# Antibody Fv variants against a DUF86 domain-containing protein

The target, a DUF86 domain-containing protein from Actinomycetes: MRTDAELAREALAHLDILRAHLDRGDYSDVLISDAVNMRLAAAIEVIERTSDDFRERAFGDRWKDIWSTRNRIAHGYAAVDGTILRATIENDLPAFESALRILLT

The starting Fv, with heavy and light chains each numbered sequentially: VH: QVQLVQSGAEVKKPGSSVKVSCKASGYTFPFSVMHWVRQAPGQGLEWIGVIIPYTGGAAYNQKFKGRATITADKSTSTAYMELSSLRSEDTAVYYCARGSKIPGVGYLGMDVWGQGTLVTVSS VL: QIQLTQSPSSLSASVGDRVTITCSASSSITLNYWYQQKPGKAPKAWIYKASNLASGVPSRFSGSGSGTDYTLTISSLQPEDFATYYCQQGQELPVTFGGGTKVEIK

Predicted complex (target, then binder):
């Protein structure tokens, strides 16, 4: 079984690839937005597999909102809408990433 | 009005410990990370570590790991940084700084700073 | 860890001059911040996310850059702008700062 630290590093690796996709294009390109959505959802899904203690330490009760974001992506609520994806990346992702990096050290 | 008010200056002998406090007001303390940064006289800024007050999770610059301990008390909205085994090289102004709450900036940007606490280590 | 190299380490300039300070990262970053510090005072948040001015920062300040190279520019230097400016990366831990650029009168 992978440890919380191994899972957090895997989630960060997905986010690194997400950034690489954004370096090649922007949200208006459906191939880029699909790739970004896939990586974001994967990162959140990896973190769902961490211990309850890890998620409490990283996010507290905000984990429900983070998981809700993954569900909206997976169920098409974002409707492949670049505006919704852009808002998520710009407003929420930096805090998610920072929390993971804080706990890994 | 957001404020970070730190404890007063300290004079310490080598080998001792110091614990600097940082009392926060004007915002919801547990929901923002708190950084500790120091600045030796005439020198630049050096990051010591950060705490998530809501959970108590903390991360440290490897340089200080084993000597620095960062804690938070949610009931008093106060963060603490303790540095042990003090040496003369630890003489510096120690700052607390709140992690940014601005959308898109991330927790590692620092938007409000305390006034600083001078710690002098001398024989 | 990501090293930040600021250039120049100090400069002398006259009121009204255009001043440019650079910050070079050892690897690519996306989160770049700038702080202003006056002697005896705590640093103040100045620029975040490379180009966004913190609240209360005069419009003569601007920031730009991406990847490894970032700049802070003062279009027309004023007496209150004489200070030390630090860049910071928030890409990864440990948080690192540039060595600072002291802007002096003359």
């Amino acid at each position: 079984m992978r440890t919380d630290a191994e899972l957090a590093r895997e989630a960060l690796a997905h986010l690194d690839i997400l950034r690489a996709h954004l370096d090649r294009g922007d949200y208006s390109d459906v191939l880029i937005s699909d790739a970004v959505n896939m990586r974001l959802a994967a990162a959140i899904e990896v973190i769902e597999r961490t211990s309850d203690d890890f998620r409490e330490r990283a996010f507290g009760d905000r984990w429900k909102d983070i998981w809700s974001t993954r569900n909206r992506i997976a169920h098409g609520y974002a409707a492949v809408d670049g505006t919704i994806l852009r808002a998520t990346i710009e407003n929420d992702l930096p805090a998610f990433e920072s929390a993971l990096r804080i706990l890994l050290t | 009005q957001v404020q970070l008010v730190q404890s007063g200056a300290e004079v310490k002998k080598p080998g001792s410990s110091v614990k600097v406090s940082c009392k926060a007001s004007g915002y919801t303390f547990p929901f923002s990370v708190m950084h500790w940064v120091r600045q030796a006289p005439g020198q630049g800024l050096e990051w010591i570590g950060v705490i998530i007050p809501y959970t108590g999770g903390a991360a440290y610059n490897q340089k200080f790991k084993g000597r620095a301990t960062i804690t938070a008390d949610k009931s008093t909205s106060t963060a603490y940084m303790e540095l042990s085994s003090l040496r003369s090289e630890d003489t510096a102004v120690y700052y607390c700084a709140r992690g940014s709450k601005i959308p898109g900036v991330g927790y590692l940007g620092m938007d409000v700073w305390g006034q600083g606490t001078l710690v002098t280590v001398s024989s | 860890q990501i090293q930040l190299t600021q250039s120049p380490s100090s400069l002398s300039a006259s009121v009204g001059d255009r001043v440019t300070i650079t910050c070079s990262a050892s690897s690519s970053i996306t989160l770049n911040y700038w702080y202003q510090q006056k002697p005896g005072k705590a640093p103040k948040a100045w620029i975040y996310k490379a180009s966004n001015l913190a609240s209360g920062v005069p419009s003569r300040f601007s920031g730009s850059g991406s990847g490894t190279d970032y700049t802070l520019t003062i279009s027309s230097l004023q007496p209150e702008d004489f200070a030390t400016y630090y860049c910071q990366q928030g890409q990864e831990l440990p948080v690192t700062f540039g060595g600072g650029t002291k802007v002096e009168i003359k």

All structures and binding effects here are computed predictions that have yet to be tested by experiment.

## Heavy Tyr54→Lys/Gly57→Asn/Pro103→Leu

Does heavy Tyr54→Lys/Gly57→Asn/Pro103→Leu improve binding to the target? No, it makes predicted binding worse. Neither the starting design nor this variant can be placed reliably on the target, so contacts cannot explain the difference. The starting design remains the running best.

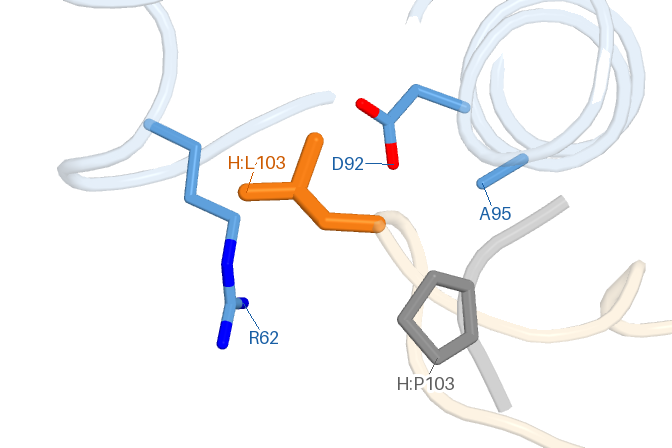
Heavy Pro103→Leu is overlaid near target Arg62, Asp92 and Ala95, with the old side chain gray, the new one orange and target residues blue. These views use one predicted model apiece and draw its polar contacts as dashes; the text follows the consensus of the predictions, so the two can differ.

## Heavy Tyr54→His/Gly57→Tyr/Gly106→Asn

Does heavy Tyr54→His/Gly57→Tyr/Gly106→Asn bring about stronger binding than that of the running best? Yes, far stronger binding is predicted, and all three substitutions are carried forward.

The Fv now has a well-defined position. In CDR-H2, heavy His54 hydrogen-bonds to target Asp61 and rests against target Arg62. Heavy Tyr57 supplies a ring where glycine has no side chain, covering target Arg57, Ile102 and Leu103. Heavy Asn106 makes no consistent contact. Burying nonpolar surface plausibly helps, but no single substitution can take the credit.

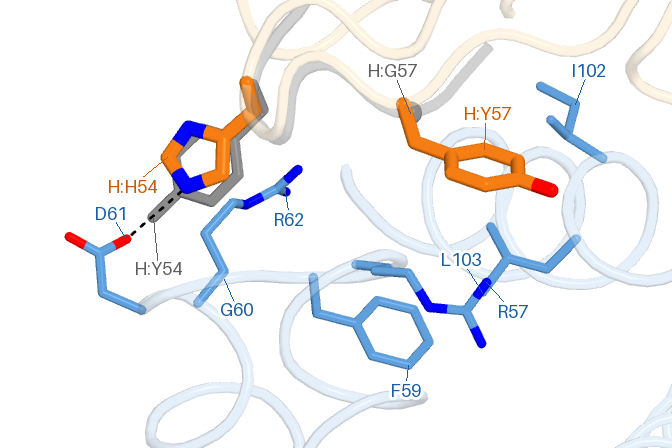
Heavy Tyr54→His/Gly57→Tyr is overlaid near target Arg57, Asp61, Arg62, Ile102 and Leu103.

## Heavy Ile52→Trp/heavy Leu108→Ile/light Leu93→Ile

How would heavy Ile52→Trp/heavy Leu108→Ile/light Leu93→Ile change the interaction with the target? It would be expected to weaken it greatly.

In the running best, all three residues converge on target Ile102. Heavy Ile52 also meets target Ala99, heavy Leu108 meets target Ser98 and Arg101, and light Leu93 meets target Thr105. The variant has no dependable placement. Its new side chains are all hydrophobic, which suggests that shape matters too, though their effects cannot be separated.

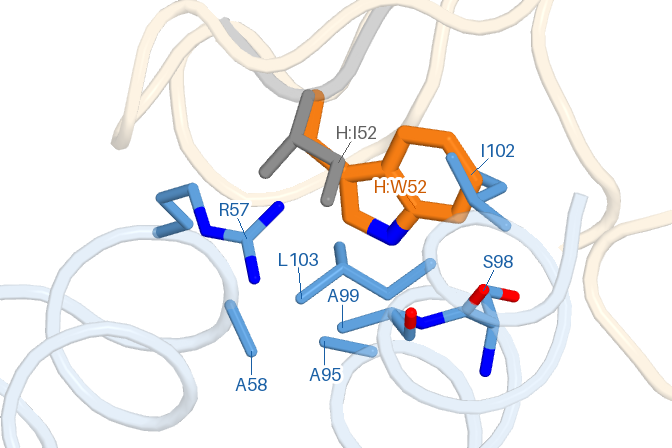
Heavy Ile52→Trp is superimposed on the earlier complex near target Ala58, Ala99 and Ile102.

## Heavy Thr55→Gln

Does the heavy Thr55→Gln substitution tend to improve or spoil binding? It tends to spoil predicted binding badly. Heavy Thr55 hydrogen-bonds to the backbone of target Arg57 and lies against that residue and target Phe59. With glutamine, the Fv's position becomes uncertain. Glutamine can also form hydrogen bonds, but probably reaches too far for a spot so close to the target's backbone.

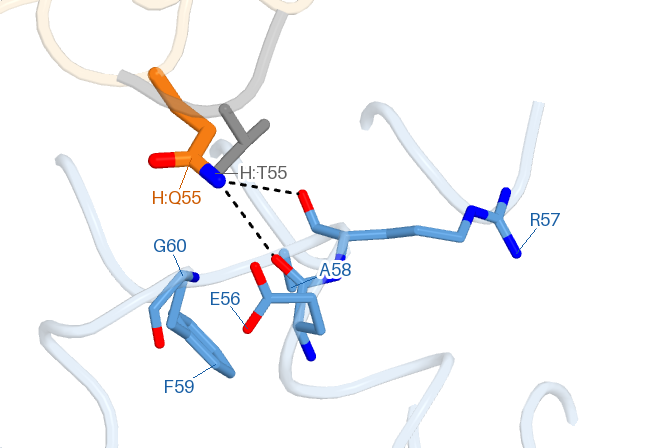
Heavy Thr55→Gln appears beside target Glu56 through Gly60.

## Heavy Ile52→Trp/light Gln91→Glu/light Leu93→Pro

Does heavy Ile52→Trp/light Gln91→Glu/light Leu93→Pro improve binding to the target? No, it makes computed binding far worse.

In the running best, light Gln91 makes a backbone hydrogen bond with target Arg101, while heavy Ile52 and light Leu93 touch target Ile102. No clear binding arrangement emerges for the variant. Tryptophan may crowd the interface and proline may distort CDR-L3, but neither effect is isolated.

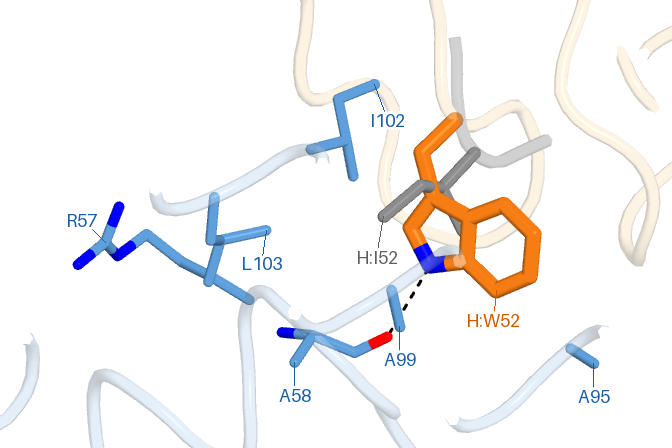
Heavy Ile52→Trp is shown with target Ala58, Ala95, Ala99 and Ile102.

## Heavy Ile52→Leu

Does heavy Ile52→Leu bring about stronger binding than that of the running best? No, predicted binding weakens sharply. Isoleucine fits against target Ala99 and Ile102, whereas leucine leaves the complex poorly defined. The two side chains have the same size and differ in where they branch, so this part of the target helix appears to need a particular shape.

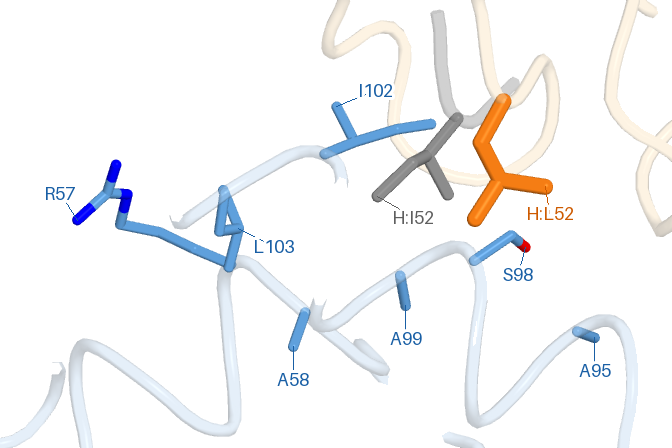
Heavy Ile52→Leu is shown with target Ser98, Ala99, Ile102 and Leu103.

## Heavy Tyr57→Leu

How would heavy Tyr57→Leu change the interaction with the target? It is predicted to weaken it.

Leucine keeps contact with target Ile102 and Leu103 but trades target Arg57 for Ala99. Heavy Thr55 also loses its hydrogen bond and packing with target Arg57, and heavy Ala59 takes over from heavy Val33 against target Ile102. Tyrosine's ring seems to help hold CDR-H2 against the arginine.

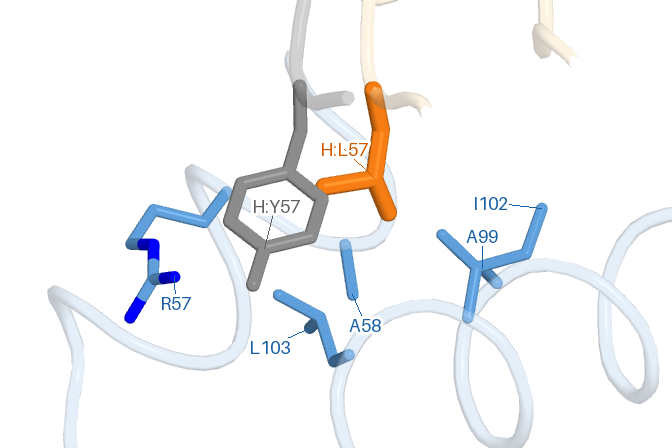
Heavy Tyr57→Leu appears with target Arg57, Ala99, Ile102 and Leu103.

## Heavy Ile52→Lys

Is heavy Ile52→Lys more likely to improve or spoil binding? It is expected to spoil it severely. Isoleucine's nonpolar contact with target Ala99 and Ile102 gives way to an uncertain placement. Lysine lacks the branched shape and would probably bring a charge into a hydrophobic spot, where shedding water is costly.

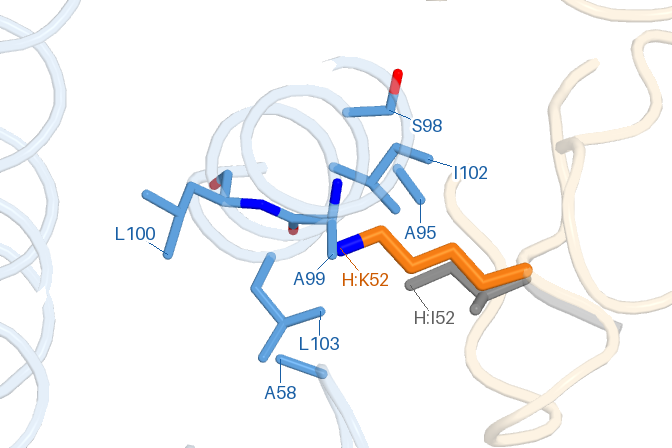
Heavy Ile52→Lys is superimposed on the earlier complex near target Ala99, Leu100 and Ile102.

## Heavy Tyr57→Trp

Does heavy Tyr57→Trp improve binding to the target? No, it makes modelled binding much worse. Tyrosine spans target Arg57, Ile102 and Leu103, but the tryptophan variant finds no convincing fit. Being aromatic is apparently insufficient, and the fused rings may be too wide for the site.

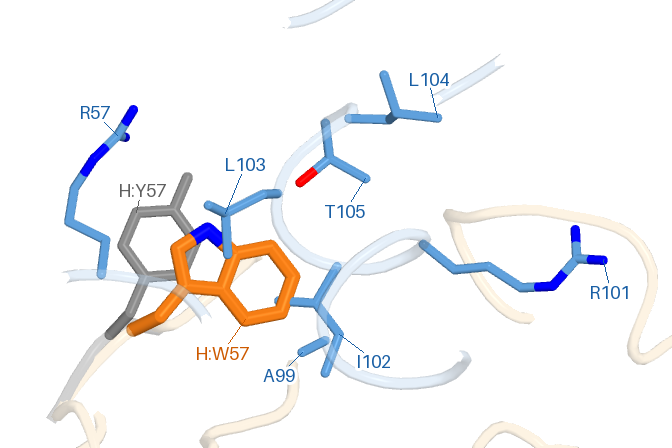
Heavy Tyr57→Trp is superimposed on the earlier complex near target Arg57, Ile102 and Leu103.

## Heavy Tyr57→Ile

Does heavy Tyr57→Ile bring about stronger binding than that of the running best? No, computed binding weakens. Isoleucine touches target Ile102 and Leu103 but misses target Arg57. As with leucine, heavy Thr55 loses its hold on that arginine and heavy Val33 leaves target Ile102. The repetition suggests that a shorter aliphatic side chain does only part of tyrosine's job.

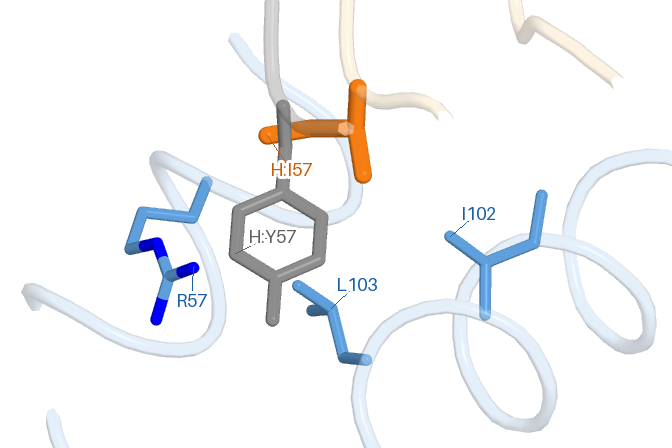
Heavy Tyr57→Ile appears with target Arg57, Ile102 and Leu103.

## Heavy Thr55→Asp

How would heavy Thr55→Asp change the interaction with the target? It would be expected to weaken it greatly. Threonine hydrogen-bonds to the backbone of target Arg57, while the aspartate variant cannot be positioned with confidence. Aspartate is short but charged and, like glutamine, lacks threonine's hydroxyl and methyl groups. That compact pairing is probably what suits the site.

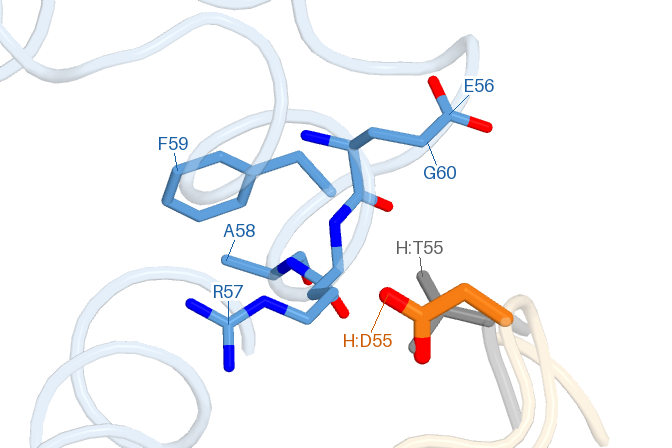
Heavy Thr55→Asp is superimposed on the earlier complex beside target Glu56 through Gly60.

## Light Gln91→Tyr

Does the light Gln91→Tyr substitution tend to improve or spoil binding? It tends to improve predicted binding, and the variant becomes the running best.

The backbone hydrogen bond with target Arg101 persists, and tyrosine now rests against target Asp16 and hydrogen-bonds to it. Heavy Ala59 also gains contact with target Thr105. The long, rigid side chain probably helps by carrying a hydroxyl to a partner that glutamine does not engage.

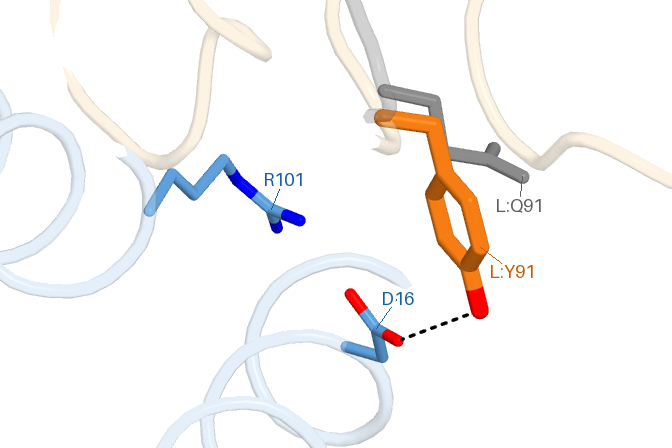
Light Gln91→Tyr is shown with target Asp16 and Arg101.

## Heavy Leu108→Glu

Does heavy Leu108→Glu improve binding to the target? No, it makes predicted binding far worse. This CDR-H3 leucine lies across target Ser98, Arg101 and Ile102. Glutamate keeps only the serine contact and forms no salt bridge with the arginine, so it likely sacrifices nonpolar packing with nothing to offset its charge.

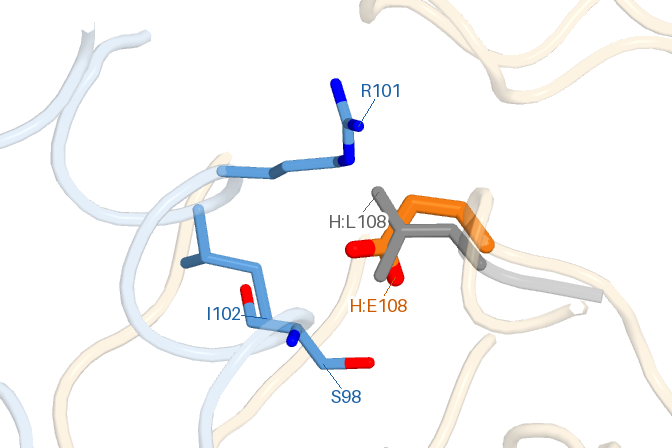
Heavy Leu108→Glu appears with target Ser98, Arg101 and Ile102.

## Heavy Val33→Thr

Does heavy Val33→Thr bring about stronger binding than that of the running best? No, predicted binding roughly matches it. Both side chains touch target Ile102 from CDR-H1, presumably because threonine has nearly valine's shape and retains a methyl group. The running best keeps valine.

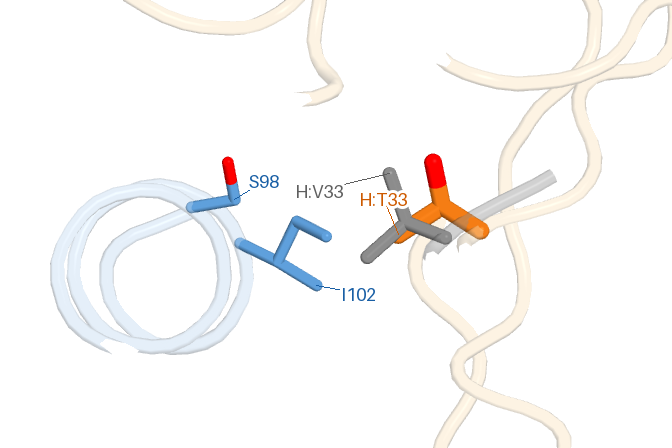
Heavy Val33→Thr is shown with target Ser98 and Ile102.

## Heavy Tyr107→Ala

How would heavy Tyr107→Ala change the interaction with the target? It is predicted to weaken it. Tyrosine has no consistent target contact in the running best, and alanine only grazes target Pro94 and Ser98. These contacts do not explain the loss, though the ring may help shape CDR-H3.

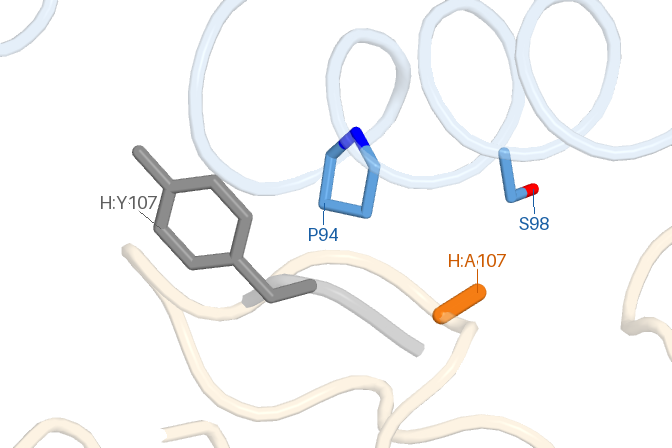
Heavy Tyr107→Ala is overlaid near target Pro94 and Ser98.

## Heavy Tyr57→Glu

Is heavy Tyr57→Glu more likely to improve or spoil binding? It is expected to spoil it badly.

Glutamate stays against target Arg57 and Leu103 and forms a salt bridge with the arginine, but loses target Ile102. Elsewhere, light Lys49 gains a salt bridge with target Asp23, and heavy Tyr107 meets target Leu93. These additions apparently cannot repay the cost of replacing a ring with a charge beside a hydrophobic patch.

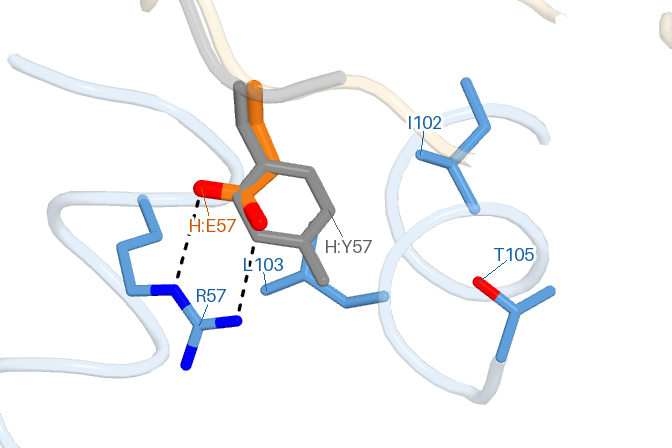
Heavy Tyr57→Glu appears with target Arg57, Ile102, Leu103 and Thr105.

## Heavy Pro103→Val

Does heavy Pro103→Val improve binding to the target? No, it makes computed binding worse. Either residue touches target Glu90, so the local contact offers no explanation. Farther away, light Tyr91 loses its hydrogen bond to target Asp16, while light Lys49 gains a salt bridge with target Asp23. Proline's rigidity may help set CDR-H3 and, through it, the seating of the Fv.

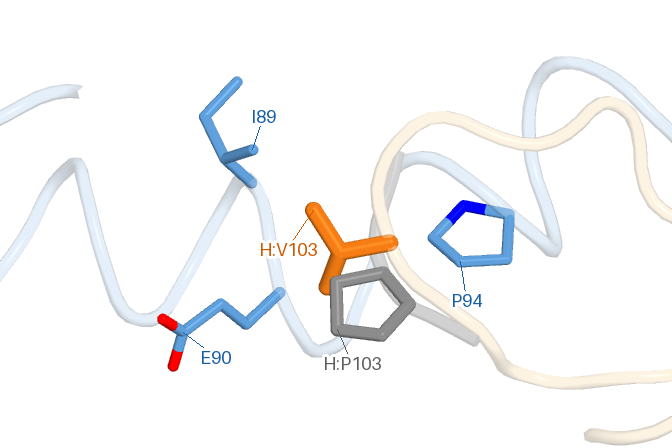
Heavy Pro103→Val is shown with target Ile89, Glu90 and Pro94.

## Heavy Pro30→Thr

Does heavy Pro30→Thr bring about stronger binding than that of the running best? Yes, stronger binding is predicted, and the substitution is kept.

Proline has no lasting contact with the target, whereas threonine hydrogen-bonds to target Arg62 through both backbone and side chain. Heavy His54 also gains a hydrogen bond to that arginine. A hydroxyl and a less constrained CDR-H1 backbone plausibly offer well-placed acceptors to its guanidinium group.

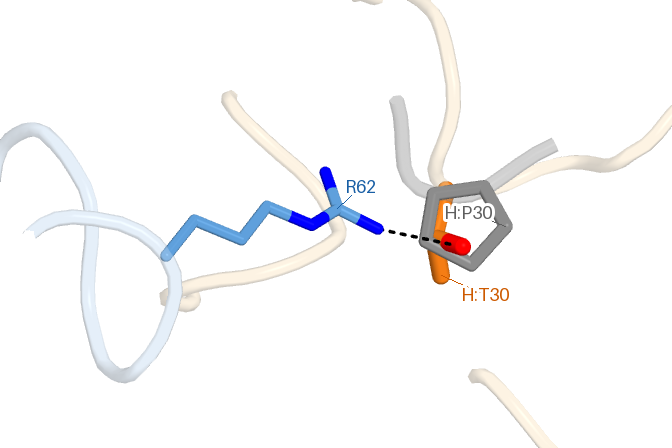
Heavy Pro30→Thr appears beside target Arg62.

## Heavy Pro30→Thr/Tyr54→His/Gly57→Tyr/Gly106→Asn with light Gln91→Tyr

The best design overall carries these substitutions and is predicted to bind far better than the start, with a confidently modelled interface.

Its sequence: VH: QVQLVQSGAEVKKPGSSVKVSCKASGYTFTFSVMHWVRQAPGQGLEWIGVIIPHTGYAAYNQKFKGRATITADKSTSTAYMELSSLRSEDTAVYYCARGSKIPGVNYLGMDVWGQGTLVTVSS VL: QIQLTQSPSSLSASVGDRVTITCSASSSITLNYWYQQKPGKAPKAWIYKASNLASGVPSRFSGSGSGTDYTLTISSLQPEDFATYYCQQGYELPVTFGGGTKVEIK

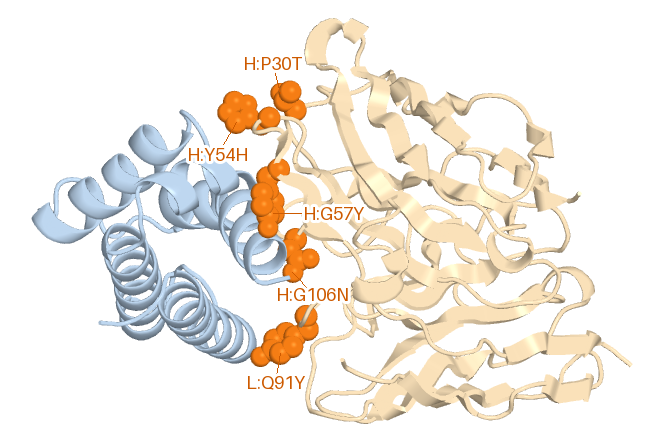
The whole complex shows the target in pale blue, the Fv in pale orange and the side chains that differ from the start as orange spheres.

## What this target wants from a binder

The predictions favor a close nonpolar fit around target Ile102 and its helix. Heavy position 52 does best with isoleucine and heavy 57 with tyrosine, which reaches both this patch and target Arg57. Heavy Leu108 covers target Ser98 and Arg101, while heavy Val33, heavy Val50 and light Leu93 fill in around the isoleucine. Heavy 33 accepts threonine about as well as valine.

Around that core, they favor uncharged hydrogen-bonding side chains: heavy Thr55 for the backbone of target Arg57, heavy His54 for target Asp61 and Arg62, heavy Thr30 for target Arg62, and light Tyr91 for target Asp16.

In CDR-H3, they favor keeping heavy Pro103 and Tyr107. In the final complex, heavy Pro103 and Gly104 meet target Glu90, and heavy Tyr107 now lies on target Pro94, Ala95 and Ser98. Heavy Asn106 hydrogen-bonds to target Glu97, although its contribution is never tested alone.

The predictions disfavor charges at heavy 52, 55, 57 and 108, different branching at heavy 52, a longer side chain at heavy 55, and either a larger ring or an aliphatic replacement at heavy 57. The single substitutions that raise predicted binding add hydrogen bonds at the edge of the site and leave these core residues in place.